# Shaping a minibinder for a CopZ zinc binding domain

The target is a CopZ zinc binding domain-containing protein from Planctomycetota, and the sequence shown may be just one domain of it. Its site combines a helical surface, bearing both hydrophobic and charged side chains, with neighboring loops.

Target sequence: MNKAFIKEIDATSDTRCPRCGSLGTPVFRQTLEAHLVPDGAAIFSDTALFCEYPPCEVAYFDHLQRIAEVSLLKHPVYPKSLDAPICGCFGYTIDQIELDVEEGTNRRVKEMWQRGNSPEACCSLNSPNGQSCLPAIQRYFLKLREQRGLDG

Starting binder, 81 residues: NNIKMSVKVYIDKDGTIIIDISLDVSDEGVLDVGFDLLELLFEISKKYKIKILLRLFNEKTGKLIEFIFDPDDYDIYDNNQ

A model of the two together, with the target as the first chain:
Amino acid sequence: MNKAFIKEIDATSDTRCPRCGSLGTPVFRQTLEAHLVPDGAAIFSDTALFCEYPPCEVAYFDHLQRIAEVSLLKHPVYPKSLDAPICGCFGYTIDQIELDVEEGTNRRVKEMWQRGNSPEACCSLNSPNGQSCLPAIQRYFLKLREQRGLDG
Amino acid sequence: NNIKMSVKVYIDKDGTIIIDISLDVSDEGVLDVGFDLLELLFEISKKYKIKILLRLFNEKTGKLIEFIFDPDDYDIYDNNQ
């Protein structure tokens, strides 16, 4: 088996948050440096994982169980703070998704999709989990429609 | 003057349902089709616990838009406690 391939698997093998047990999303150093104050980013060598669980105070952790809590973030991030934009590139908020659900429409979420797929999107850098915000927007929209009893 | 559309549905090796739709309409029209399918595909994915990958191809521009319906994202025991 290729040694480089084995190293990559080992680097992600302990992928659950040491505090809440939620599955983390791997991020690279550029994401850490974008969202953590310098002392927070310095906890990690090259890679870490973002803790996705909203109530958990851990923002980032690594396979050695080192952690950076939300207090080490430069600014609040979604989903740790619901007031933070769900899409940092364009400043979209969950309030705009809620309006679509309340109105029985999808026009605001559709706009988010158009912008998120445009060349202006920098979600791989600006997202706290290093990933596009579109899956999170989709997940929130569909979850909220299910909770409100709207058919799908 | 008719809208050309082709639909291919198959299951890959991993049990993921792949839905490929090719459309000869505007980018906005392609996105409308995707959003019209969201709740249906979400309910199917949730009910049967299967992953669905919806791929919408714009034949005019060559653009591809994807929607992923992954039941592991819905399960609260993995991500919401």

Every structure and outcome here comes from a computer model's assessment of the interface, and none from measurement. Each step makes one or two swaps in the binder and compares the result with the incumbent, the best design so far.

## Step 1: N79D

Binder loop residue Asn79 grazes the target's Tyr53. What does a negative charge do here?

Prediction: The swap is predicted to be harmless, with no real gain, so the starting design stays. Asp79 has no lasting target contact, suggesting that the original touch matters little.

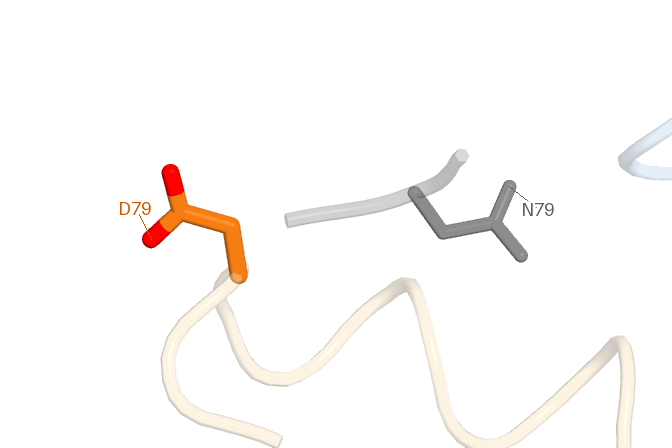
N79D, with the old binder overlaid on the new pose, has no target residue near enough to draw; close-ups show old side chains gray, new ones orange and target residues blue. Dashes in these pictures mark polar contacts in a single prediction; the text follows the consensus of the predictions, so the two can differ.

## Step 2: L38F and N79L

Leu38, in the binder's first helix, rests against target Phe141 and Leu142, while Asn79 brushes Tyr53. How do phenylalanine and leucine fare in their places?

Prediction: The pair is computed to be unfavorable and is dropped. Phe38 additionally reaches target Gln138, whose hydrogen bond to the backbone of binder Ile68 disappears; Leu79 finds no steady partner. The ring may crowd Gln138, though neither swap is tested alone.

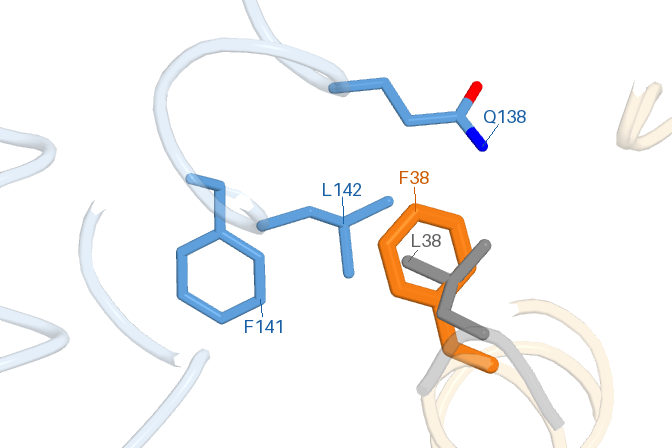
L38F beside target Gln138, Phe141 and Leu142.

## Step 3: I65T

Ile65, on the binder's fourth strand, only skims target Trp113. Does a smaller, polar side chain matter?

Prediction: No real change in binding is expected, and Ile65 stays. Threonine lightly touches target Trp113 and Asn117, so the position seems peripheral.

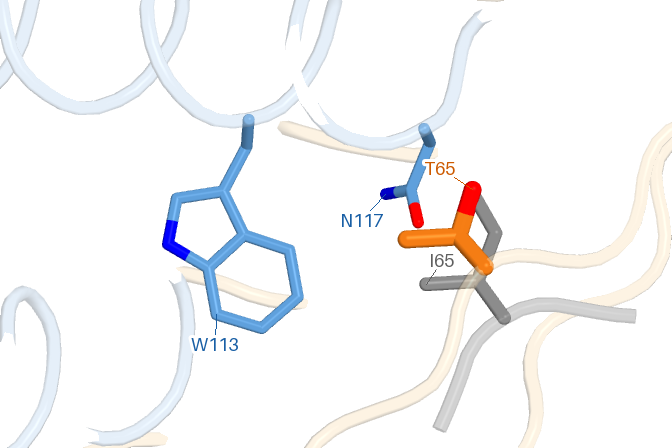
I65T with target Trp113 and Asn117.

## Step 4: D73P

Binder loop residue Asp73 forms a salt bridge with target Arg139. What happens with proline?

Prediction: The swap is predicted to stabilize the complex greatly, making this the incumbent. Pro73 lies against Arg139 and the binder repositions. Its Tyr74 gains a backbone-to-backbone hydrogen bond with target Leu23 and contact with Glu52, while its Phe42 meets target Lys143. Proline restricts the backbone and probably holds the loop in a shape that fits.

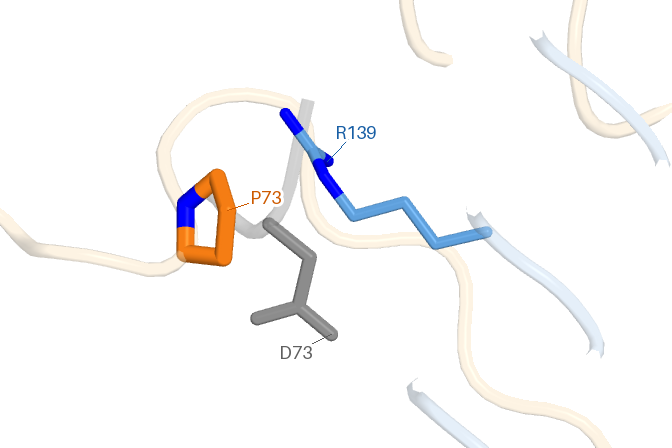
D73P next to target Arg139.

## Step 5: E43F

Glu43, in the binder's first helix, sits near the like-charged target Glu146. What does an uncharged ring do?

Prediction: The swap is computed to be neutral and is not kept. Phe43 makes no consistent target contact, and the repulsion it removes was probably minor.

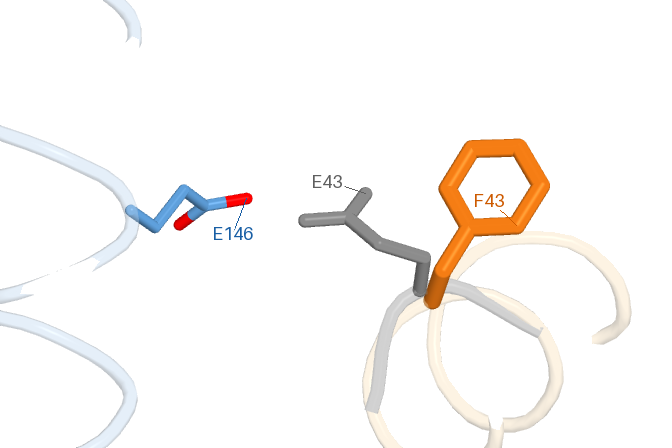
E43F and target Glu146.

## Step 6: I76G

In the binder's loop, Ile76 nestles against target Ser22 and Tyr53. What follows from removing its side chain?

Prediction: A weaker binder is expected, so Ile76 remains. Gly76 loses steady contact and the pose moves. Binder Tyr74 lets go of target Leu23 and Tyr53, and binder Asp75 loses its backbone hydrogen bond to target Arg16. Isoleucine likely helps seat the whole loop.

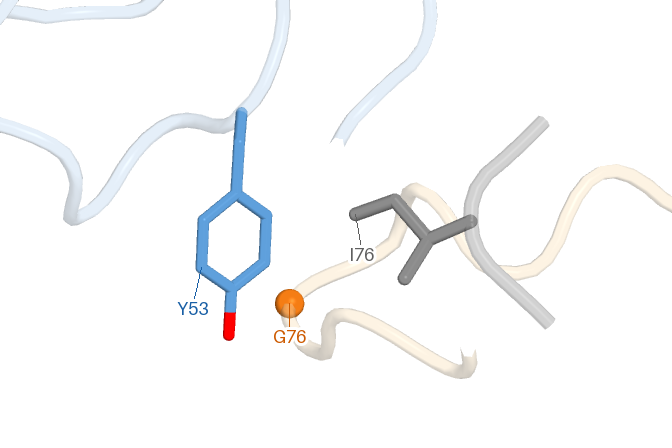
I76G near target Tyr53, with the old binder overlaid on the new pose.

## Step 7: L38Y and I76A

Binder Leu38 now leans on target Leu142, and Ile76 on Ser22 and Tyr53. What if the first grows and the second shrinks?

Prediction: Together they are predicted to destabilize the complex severely, and both are discarded. The pose changes, although Tyr38 contacts target Phe141 and Leu142 and Ala76 keeps isoleucine's partners. These contacts do not explain the loss or show which swap causes it.

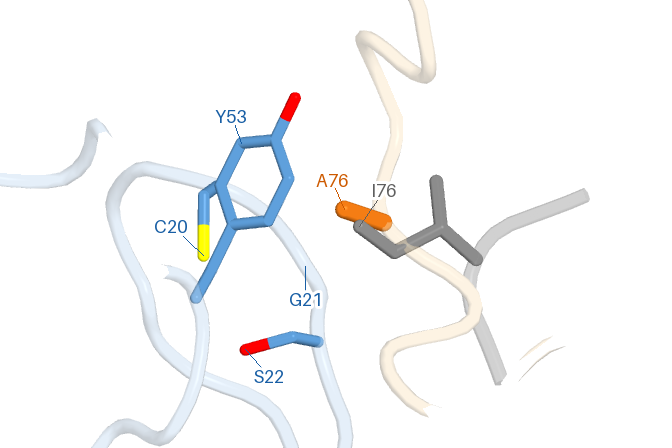
I76A among target Cys20, Gly21, Ser22 and Tyr53.

## Step 8: P73S

Binder Pro73 rests on target Arg139. How does a small, more flexible serine compare?

Prediction: Serine is expected to hurt, and proline stays. Ser73 still meets Arg139, but the binder shifts and its Tyr74 loses target Leu23, Glu52 and Tyr53. New contacts from binder Tyr77 to target Pro54 and binder Asn79 to Tyr53 apparently cannot compensate.

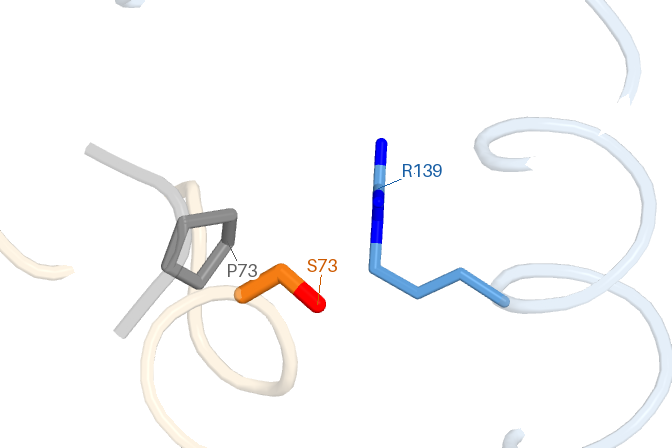
P73S alongside target Arg139.

## Step 9: L38Y and N79H

Binder Leu38 touches target Leu142, while Asn79 has no steady partner. What do tyrosine and histidine bring?

Prediction: The combination is predicted to be very harmful and is dropped. No reliable pose emerges, so contacts cannot be read. Both designs containing Tyr38 fare very poorly, which casts suspicion on its bulky, polar-tipped ring without isolating it.

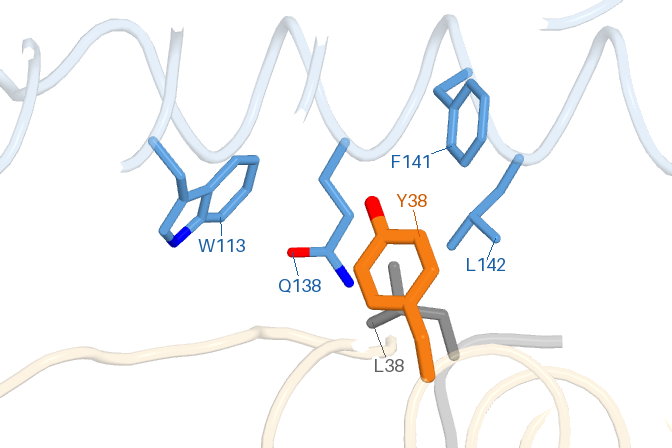
L38Y with target Trp113, Gln138, Phe141 and Leu142.

## Step 10: P73K

Binder Pro73 still sits against target Arg139. What about a long, positive lysine?

Prediction: Lysine is computed to be unfavorable, leaving the incumbent in place. Lys73 contacts Arg139 and binder Tyr77 reaches target Pro54, but the pose shifts and binder Tyr74 loses the same partners as with serine. Acidic, neutral and basic residues all trail proline, pointing to backbone shape more than charge.

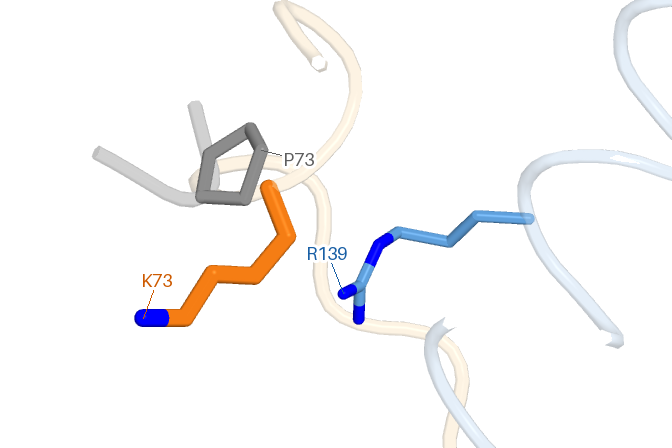
P73K facing target Arg139.

## Step 11: I76E

Binder Ile76 lies on target Ser22 and Tyr53, with Arg16 nearby. How does glutamate fare?

Prediction: It is predicted to be harmful and is not adopted. Glu76 merely grazes target Arg16, Gly21 and Ser22. Binder Glu66 gains a backbone hydrogen bond to target Trp113, while binder Phe42 loses Lys143. As with glycine, lost nonpolar packing against Tyr53 is a plausible cause.

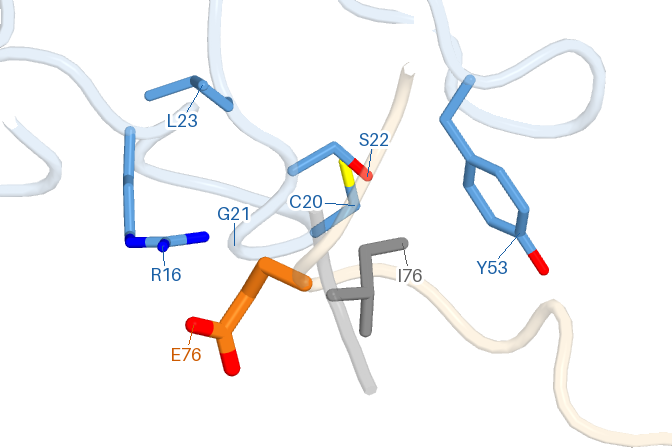
I76E amid target Arg16, Gly21, Ser22 and Tyr53.

## Step 12: E39D

Glu39, in the binder's first helix, pairs with target Arg145 in a salt bridge. Does shortening the acid matter?

Prediction: This design is expected to be a stronger binder and becomes the incumbent. Asp39 keeps the bridge, and binder Phe35 gains contact with target Phe141. The shorter side chain may let the helix settle more snugly.

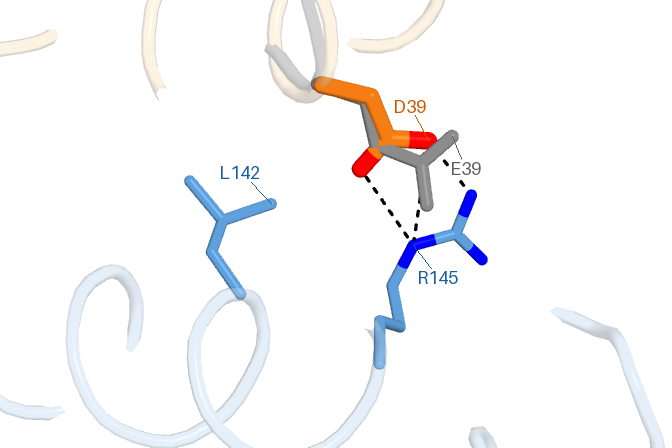
E39D near target Leu142 and Arg145.

## Step 13: E28Q and I68P

Glu28, in the binder's first helix, has no stable target contact, and the backbone of strand residue Ile68 hydrogen bonds to target Gln138. What do glutamine and proline do?

Prediction: The pair is predicted to be helpful, and both swaps are carried forward. Gln28 hydrogen bonds to target Gln114; Pro68 keeps the Gln138 bond and adds packing on Pro135. In the shifted pose, binder Thr16, Lys51 and Asp70 meet target Phe5, while binder Phe35 leaves Phe141. Either swap, or both, could account for the gain.

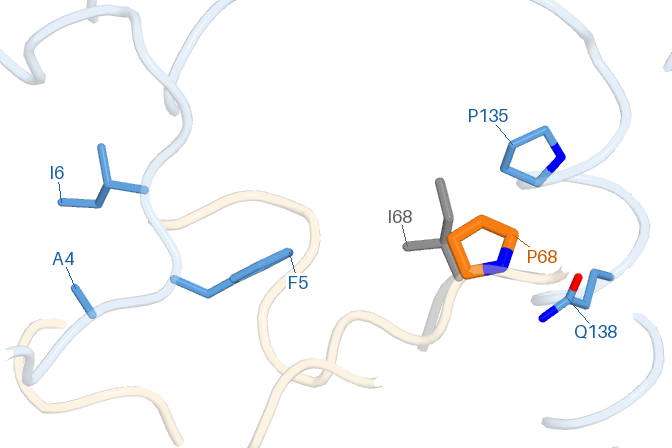
I68P with target Phe5, Pro135 and Gln138.

## Step 14: F69N

Phe69, on the binder's fourth strand, makes only glancing contact with target Gln138 and Leu142. What does asparagine change?

Prediction: The swap is predicted to destabilize the complex sharply, with no trustworthy pose, so Phe69 stays. Its slight target contacts do not explain this; the ring may support the binder's own core.

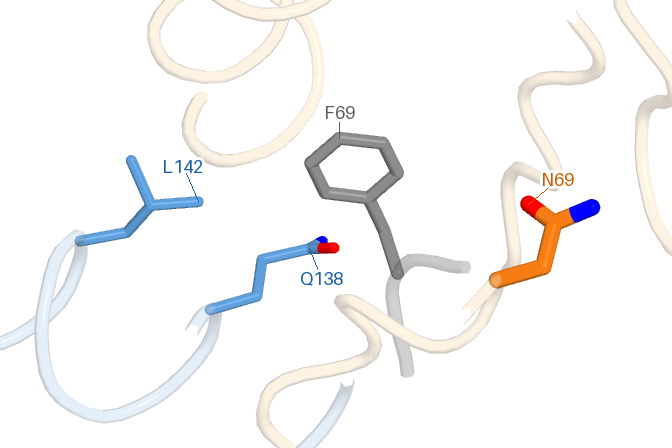
F69N by target Gln138 and Leu142, with the variant overlaid on the earlier design's pose.

## Step 15: D39S and K51W

Binder Asp39 bridges to target Arg145, and loop residue Lys51 lies against target Phe5. How do serine and tryptophan compare?

Prediction: These swaps are expected to hurt, and neither is kept. Ser39 only brushes target Leu142 and Arg145. Trp51 settles on target Ile6 and Lys7, and binder Thr16 and Asp70 also leave Phe5. The missing salt bridge may contribute, but the effects cannot be separated.

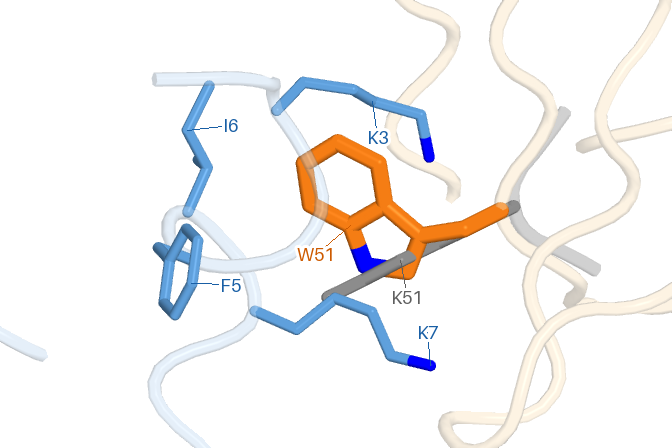
K51W near target Lys3, Phe5, Ile6 and Lys7.

## Step 16: D70M

Binder loop residue Asp70 touches target Phe5. What happens with hydrophobic methionine?

Prediction: The swap is computed to be unfavorable, and Asp70 remains. Met70 finds no lasting target contact. Aspartate often shapes turns, so the cost may lie in the binder's loop geometry.

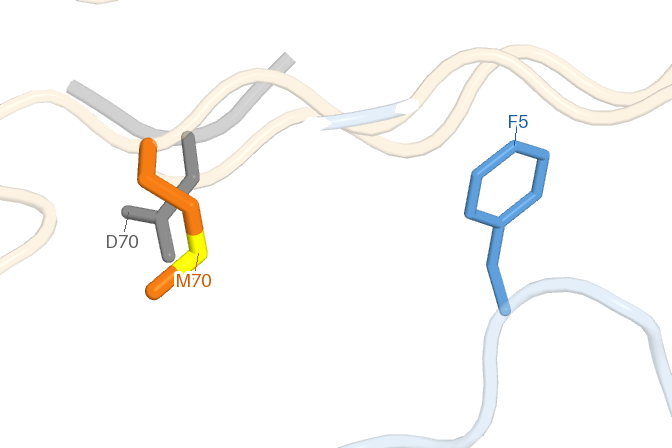
D70M and target Phe5.

## Step 17: L31Q

Leu31, in the binder's first helix, fits against target Lys110, Trp113 and Gln114. What does a polar residue of similar size do?

Prediction: A much weaker binder is expected, so Leu31 stays. Gln31 just grazes Gln114 and the pose moves. Binder Leu38 gains target Gln138, but binder Phe35 loses Asn106, and binder Thr16 and Lys51 lose Phe5. Leucine probably anchors the helix by covering the tryptophan ring and the lysine's nonpolar stem.

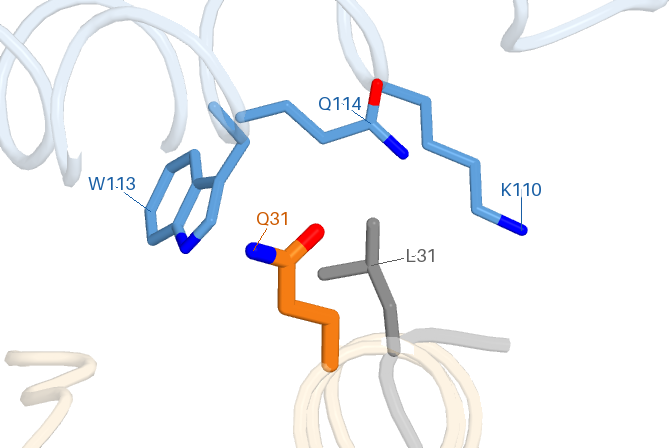
L31Q opposite target Lys110, Trp113 and Gln114.

## Step 18: D75N

Binder loop residue Asp75 holds target Arg16 through a salt bridge and a backbone hydrogen bond. Does its charge matter?

Prediction: The swap is predicted to be harmless but no better, and the incumbent stands. Asn75 keeps the backbone bond, replaces the bridge with a hydrogen bond and touches target Leu23. Binder Thr16 and Asp70 leave target Phe5, suggesting that those contacts are dispensable.

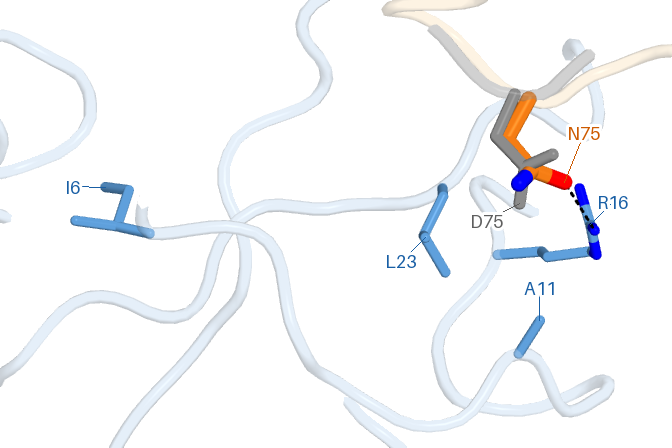
D75N with target Ile6, Ala11, Arg16 and Leu23.

## The resulting design

The best design comes from step 13 and carries E28Q, E39D, I68P and D73P. It is expected to be a far stronger binder than the starting design, and its interface is modelled with confidence.

Final sequence: NNIKMSVKVYIDKDGTIIIDISLDVSDQGVLDVGFDLLDLLFEISKKYKIKILLRLFNEKTGKLIEFPFDPDPYDIYDNNQ

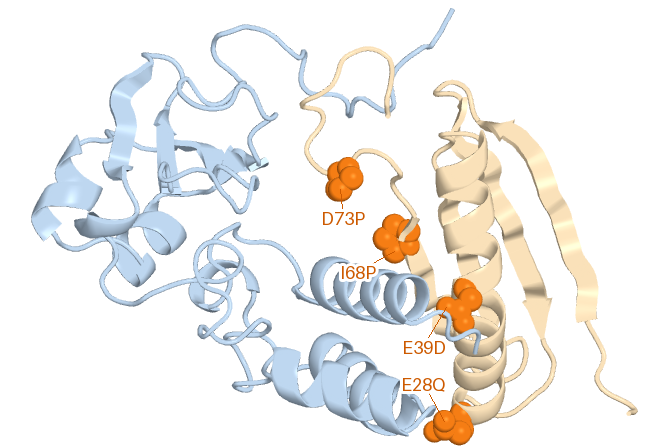
The whole final complex, with the target pale blue, the binder pale orange and side chains that differ from the start as orange spheres.

## What this target wants

On the target's helices, the predictions favor hydrophobic packing flanked by charge pairs. Binder Leu31 and Phe35 cover target Lys110 and Trp113, with binder Phe67 also on Trp113, while binder Leu38 and Phe42 cover target Leu142. Binder Asp32, Asp39 and Lys46 pair with target Lys110, Arg145 and Glu146, respectively. Of these positions, single swaps support leucine at 31 and the shorter acid at 39. Binder Gln28 and Pro68 are favored as a pair.

Along the target's loops, the predictions favor a well-shaped binder loop: proline at 73, Tyr74 bonded to the backbone of target Leu23, aspartate or asparagine at 75 for target Arg16, and a substantial nonpolar side chain at 76 for target Tyr53.

They argue against polar replacements for binder Leu31 or Phe69, methionine at 70, glycine or glutamate at 76 and, less certainly, aromatic rings at 38. The single swaps tried at binder positions 43, 65 and 79 make little predicted difference.